# Shaping a nanobody against a CheW-like protein

A tryptophan on a helix is the most distinctive residue of this site on a CheW-like protein from Umboniibacter. Which nanobody side chains suit it and the strands and loops nearby?

Target sequence: MSFVDHPLLEKPSADIPTLLMSLGEMSVALPTMSVAEIVSGVTIRPVKDGPKWLAGEVRWRERAVPLIDLQYLATEREFDYQDGAPIAVLNSAGGSDHYRFFAIRLQTVPRILRLMAPDLAAVENVTLPGMTMALQIHEQQYWLPDLVEIEQHWIEYVEQLAKR

Starting nanobody: QVQLVESGGGLVQAGGSLRLSCTASGYIFGIVAMAWYRQAPGKERELVAAIYISGSTEYADSVKGRFTISRDNTKNTVSLQMDSLKPEDTAVYYCNAIALNRNSLPLEEFWGQGTQVTVSS

That tryptophan is the target's W154. All structures and outcomes here are computed rather than measured, with each effect judged by comparing predicted interfaces.

## F29->N

Is the F29->N mutant worse at binding the target than the starting nanobody?

Prediction: No, it is better. In the binder's CDR1, F29 rests against target H98, whereas asparagine only grazes target H98 and R100. Binder V32 also loses target A162. The contacts do not explain the gain, though a small polar residue may suit this polar patch. N29 is carried forward.

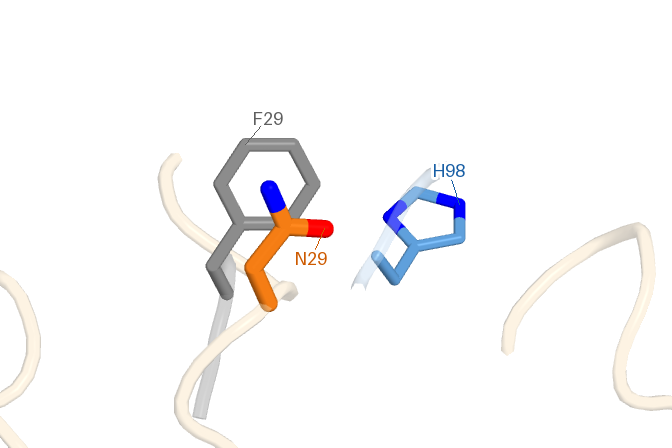
F29->N beside target H98, with the old side chain in gray, the new one in orange and the target in blue. Only one of the repeated predictions is pictured each time, with dashes for its possible hydrogen bonds; some don't hold up in repeat predictions, and the text doesn't count them.

## S56->K + S104->L

Should we expect S56->K + S104->L to leave binding intact, or change it?

Prediction: Change it, for the better. In CDR3, S104 hydrogen-bonds to target R45 and E57. Leucine instead nestles against target E57, A64, V65, P66 and W154, while binder L105 lets go of that tryptophan. In CDR2, S56 skims target E159, and lysine brings a like charge near target K163. Covering the nonpolar patch seems the likelier benefit, but neither mutation is tested alone. Both are kept.

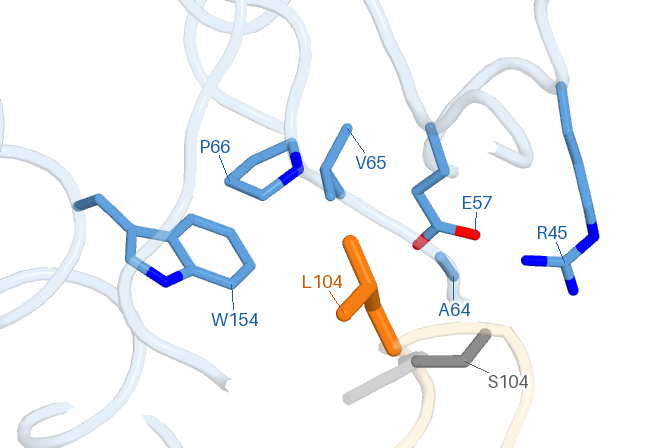
S104->L with target R45, E57, A64, V65, P66 and W154.

## G30->Y

Were the binder to carry G30->Y, how would it fare against the running best?

Prediction: Likely worse. G30 in CDR1 has no steady partner, while tyrosine reaches target R100, and binder Y37 and L47 pick up target R164. Added contacts do not account for a loss; perhaps the loop needs glycine's flexibility. G30 stays.

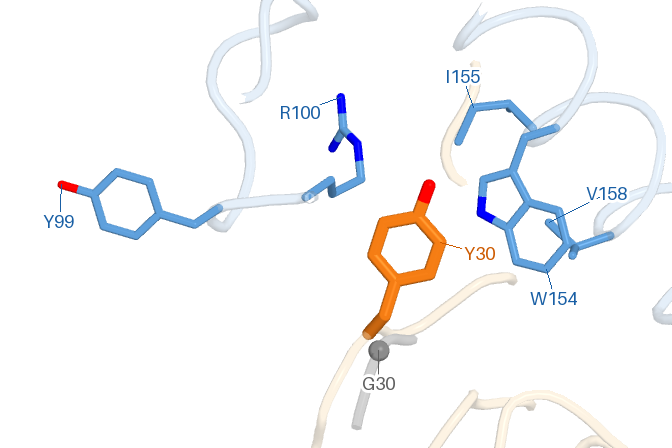
G30->Y with target Y99, R100, W154, I155 and V158.

## N29->M + V32->K

Does the N29->M + V32->K mutant bind less well than the running best?

Prediction: Yes, it is far worse. In CDR1, N29 brushes target A64, and V32 lies against V158, E159 and A162 on the target helix. The mutant cannot be placed reliably, so its contacts are unknown. A long, charged lysine may fit that partly nonpolar surface poorly, but methionine could share the blame. Neither is kept.

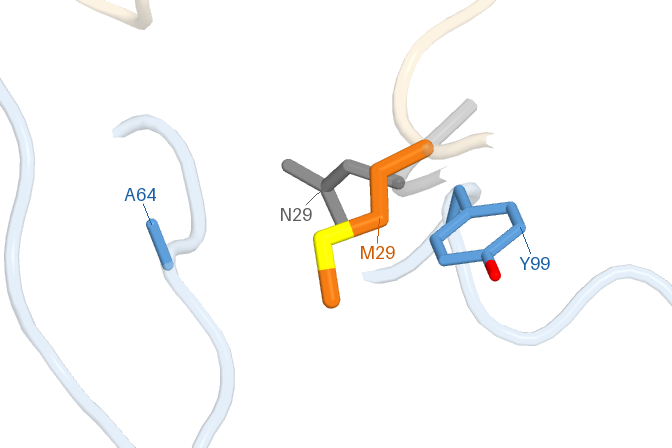
N29->M, laid onto the earlier design's pose, with target A64 and Y99.

## I98->V + L104->I + L105->T

Will I98->V + L104->I + L105->T preserve binding, or alter it?

Prediction: Alter it, for the worse. In CDR3, V98 still meets target A162, and I104 keeps leucine's partners while adding a backbone hydrogen bond to target E57. T105 retains the backbone bond to target R45, but loses the one to E57 and the packing against V47 and L161. Binder I53 and L100 gain target Y99. Branching near the backbone at 104 and 105 might strain the loop, though no single cause is isolated. All three are dropped.

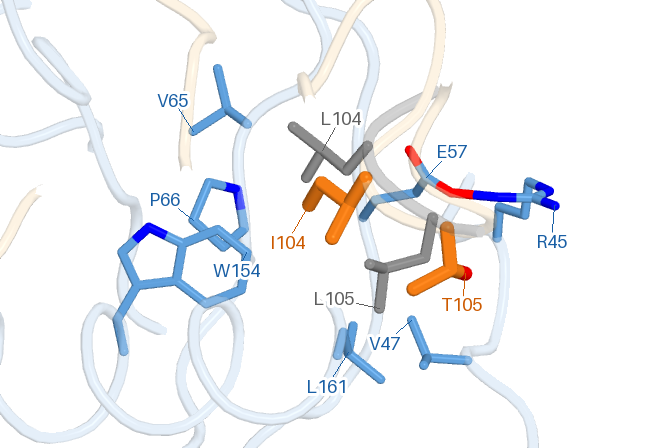
L104->I + L105->T with target R45, V47, E57, V65, P66, W154 and L161.

## I28->M + L104->W

How would a binder carrying I28->M + L104->W compare with the running best?

Prediction: Likely far worse. In CDR1, I28 has no lasting contact, and methionine just reaches target E62. In CDR3, W104 keeps target E57, P66 and W154 but trades A64 and V65 for L54, Y99 and V158. Binder E109 gains a salt bridge to target R164. The large ring may not fit where leucine sits, although M28 cannot be cleared. The running best stands.

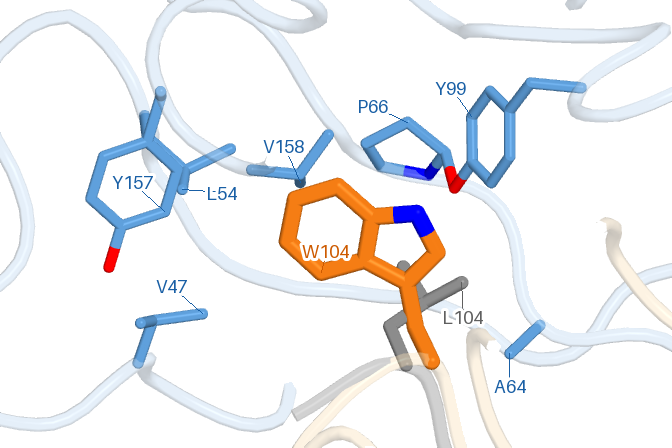
L104->W with target V47, L54, A64, P66, Y99, Y157 and V158.

## L107->Y

Is the L107->Y mutant a weaker binder than the running best?

Prediction: Yes, much weaker. Both side chains at this CDR3 position lean on target L161 and A162, and binder L104 even gains a backbone hydrogen bond to target E57. The contacts leave the drop unexplained, but a flat ring with a polar tip may match the helix less well. L107 stays.

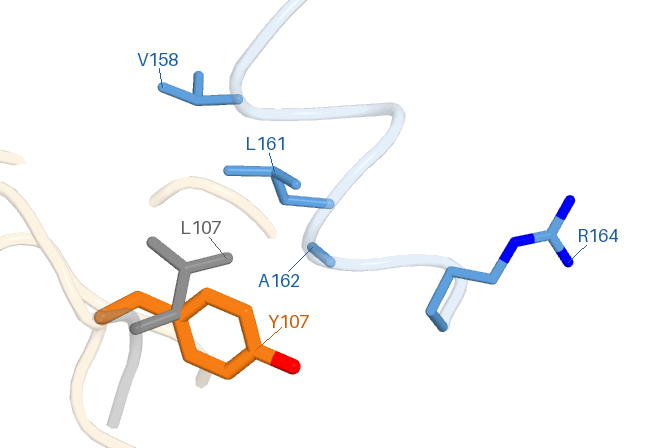
L107->Y with target V158, L161, A162 and R164.

## Y52->L + L100->H + L105->G

Should we expect binding to hold steady with Y52->L + L100->H + L105->G, or to shift?

Prediction: To shift, for the better. In CDR2, L52 keeps tyrosine's contact with target E159 and gives up K163. In CDR3, H100 touches target W154 as leucine does, and its polar ring also packs against and hydrogen-bonds to target Y99. G105 surrenders the backbone bonds to target R45 and E57 and the contact with V47, and only grazes L161.

Meanwhile, binder N29 gains a backbone-to-backbone hydrogen bond with target Y99, and binder I31 gains packing and a backbone bond with target H98. A firmer hold on this target loop may outweigh the losses, but the credit belongs to the set. All three are carried forward.

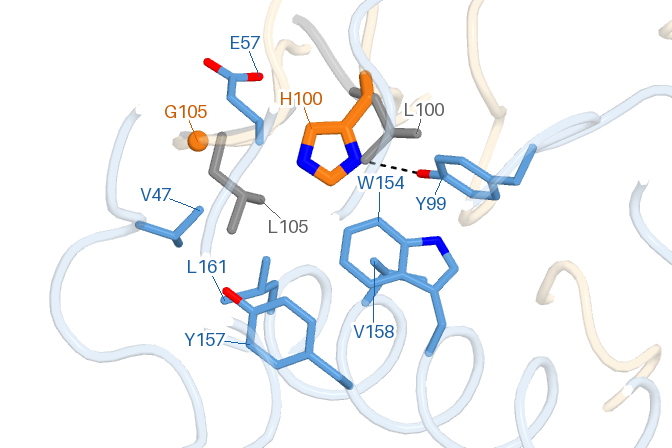
L100->H + L105->G with target V47, E57, Y99, W154, Y157, V158 and L161.

## N29->S + G30->V + N103->S

Were the binder to carry N29->S + G30->V + N103->S, how would it fare?

Prediction: Likely far worse than the running best. In CDR1, N29 hydrogen-bonds to the backbones of target A64 and Y99, whereas serine holds nothing steadily. V30 presses on target H98 and Y99, which glycine only skims, but binder I31 loses H98 and binder V32 loses Y99. In CDR3, S103 keeps asparagine's bond to target R45 and exchanges R59 for E57. A disturbed CDR1 is a plausible cause, though the mutations are not separated. None is kept.

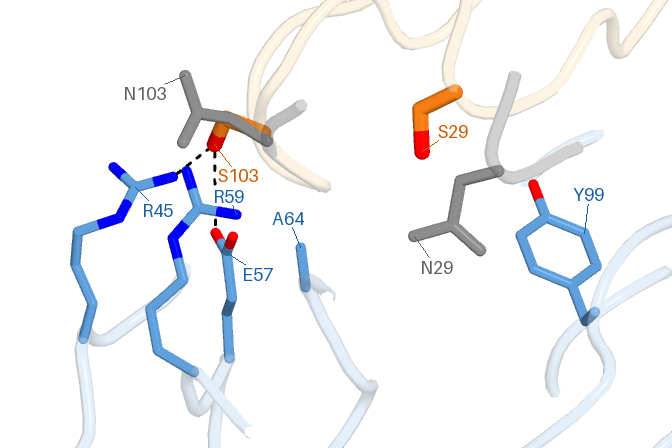
N29->S + N103->S with target R45, E57, R59, A64 and Y99.

## L104->T

Is the L104->T mutant worse at binding than the running best?

Prediction: Yes, far worse. Binder L104 covers target E57, A64, V65, P66 and W154, with a backbone hydrogen bond to E57. With threonine, no dependable arrangement of the complex emerges. This lone mutation suggests that a short, polar side chain cannot fill the largely hydrophobic patch. L104 stays.

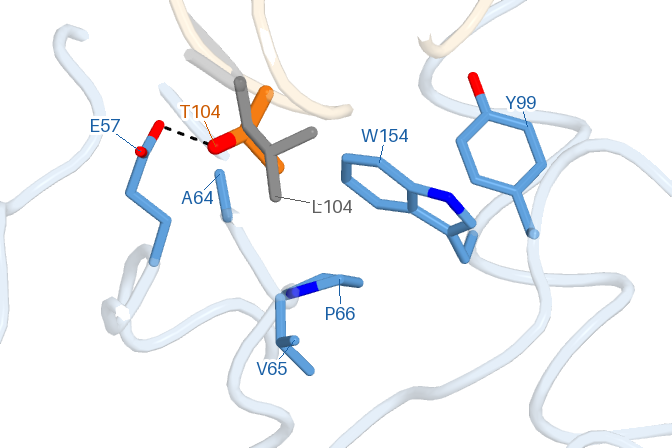
L104->T with target E57, A64, V65, P66, Y99 and W154.

## L107->I

Does L107->I leave binding intact, or change it?

Prediction: It changes it, for the worse. Leucine touches target L161 and A162, while isoleucine keeps only L161. The two have the same size and similar hydrophobicity, so the position of the branch probably matters against this helix. Leucine is retained.

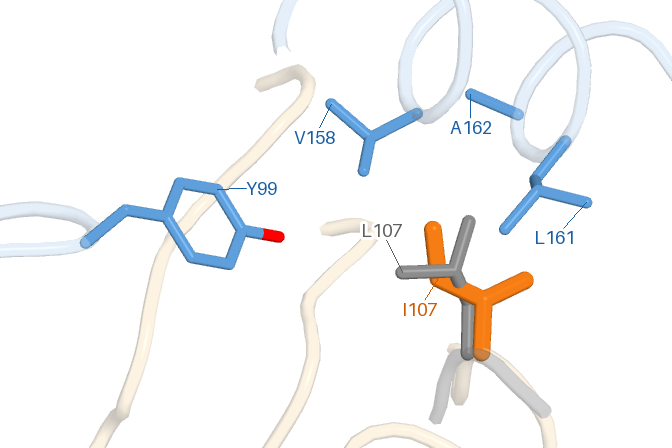
L107->I with target Y99, V158, L161 and A162.

## N103->D

With N103->D, how would the binder fare relative to the running best?

Prediction: Likely worse. Binder N103 hydrogen-bonds to target R45 and R59. Aspartate makes a salt bridge with R59 but also puts its negative charge near target E57, and binder N29 loses its hold on target Y99. Repulsion and that lost hold may cost more than the bridge returns. N103 stays.

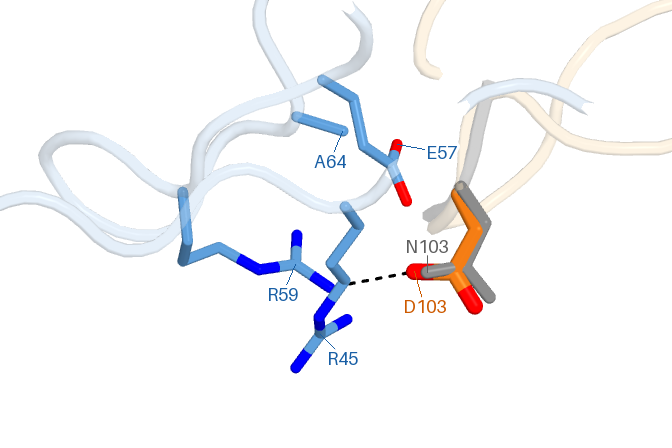
N103->D with target R45, E57, R59 and A64.

## L107->D

Does the L107->D mutant bind more weakly than the running best?

Prediction: Yes, far more weakly. Leucine offers target L161 and A162 a nonpolar partner, and the aspartate mutant has no trustworthy placement. Burying a carboxylate there would probably strip away its water without supplying hydrogen bonds in return. The mutation is discarded.

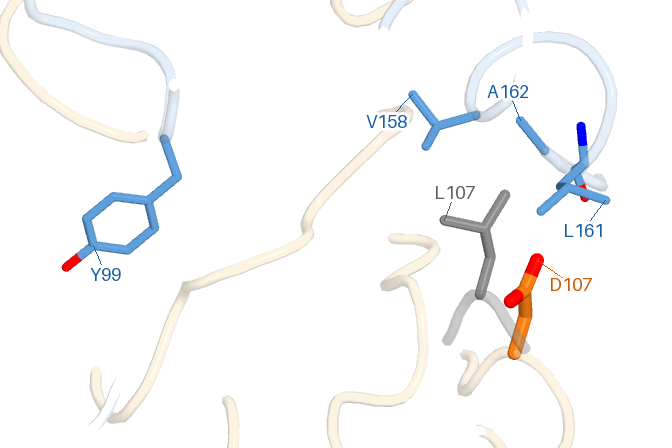
L107->D with target Y99, V158, L161 and A162.

## N103->L

Should we expect N103->L to preserve binding, or change it?

Prediction: Change it, much for the worse. The binder's asparagine bonds to target R45 and R59, which a leucine side chain cannot do. The mutant complex is too uncertain to read contacts from, but a greasy residue seems ill suited to this charged cluster. Asparagine is retained.

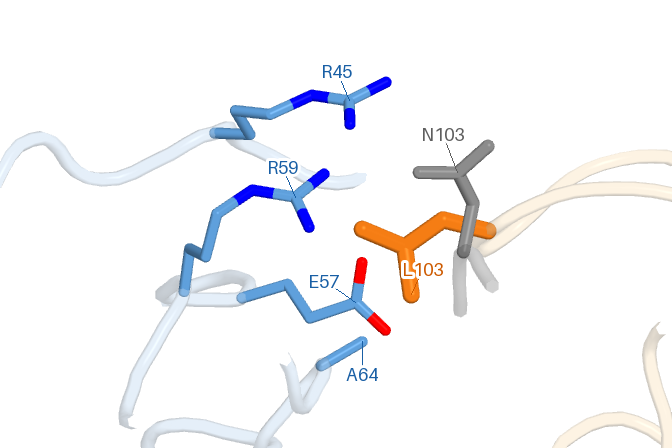
N103->L with target R45, E57, R59 and A64.

## N29->D + A33->L + H100->L

Were the binder to carry N29->D + A33->L + H100->L, how would it compare with the running best?

Prediction: Likely far worse. Binder N29 and H100 both hydrogen-bond to target Y99, while A33 in CDR1 has no steady partner. The mutant finds no convincing position on the target. New charge at 29, bulk at 33 or the missing polar ring at 100 could each contribute, although earlier designs dock with L100. None is kept.

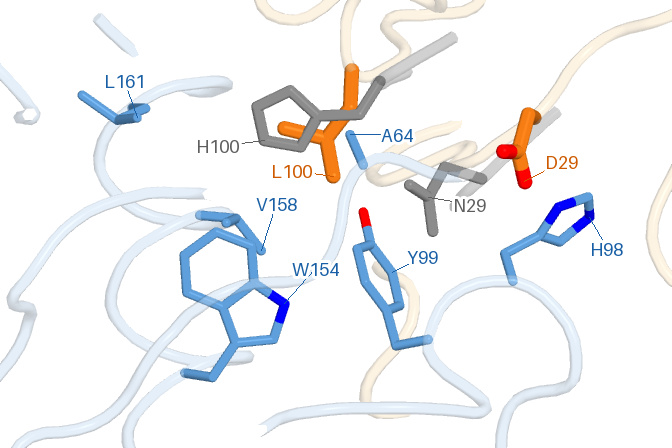
N29->D + H100->L with target A64, H98, Y99, W154, V158 and L161.

## What does this target want from a binder?

The best design carries F29->N + Y52->L + S56->K + L100->H + S104->L + L105->G. It is predicted to bind far better than the start, with a confidently modelled interface.

Final nanobody: QVQLVESGGGLVQAGGSLRLSCTASGYINGIVAMAWYRQAPGKERELVAAILISGKTEYADSVKGRFTISRDNTKNTVSLQMDSLKPEDTAVYYCNAIAHNRNLGPLEEFWGQGTQVTVSS

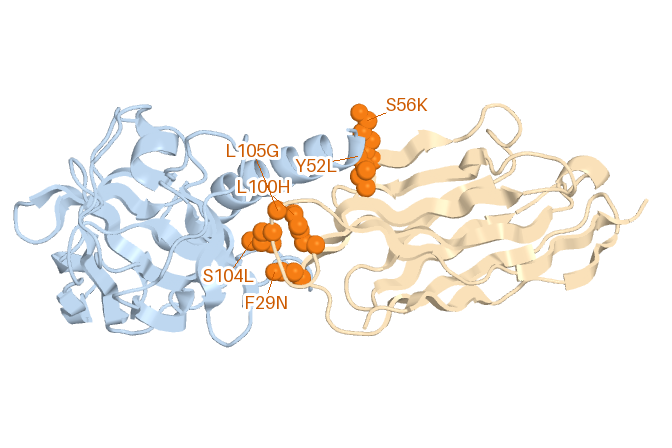
The whole final complex, with the target in pale blue, the binder in pale orange and side chains that differ from the start as orange spheres.

In CDR3, the predictions favor leucine at 104, between target W154 and the A64 to P66 strand, and leucine at 107, against target L161 and A162. At 103 they favor neutral, polar asparagine, which engages target R45 and R59 without repelling E57.

The favored design also grips the target's H98 and Y99 loop. Binder N29 and H100 hydrogen-bond to Y99, while binder I31 and framework N73 and N76 bond to H98. Asparagine at 29 helps on its own; histidine at 100 is supported only in combination. Along the target helix, binder V32, L52, I53 and I98 supply aliphatic packing, and binder S54 hydrogen-bonds to target E159.

The predictions argue against threonine at 104, a ring, a charge or a shifted branch at 107, an acidic or greasy residue at 103, and tyrosine at 30. Tryptophan at 104 and lysine at 32 are suspect, though neither is tested alone. Overall, they favor matching shape and polarity over simply adding contacts.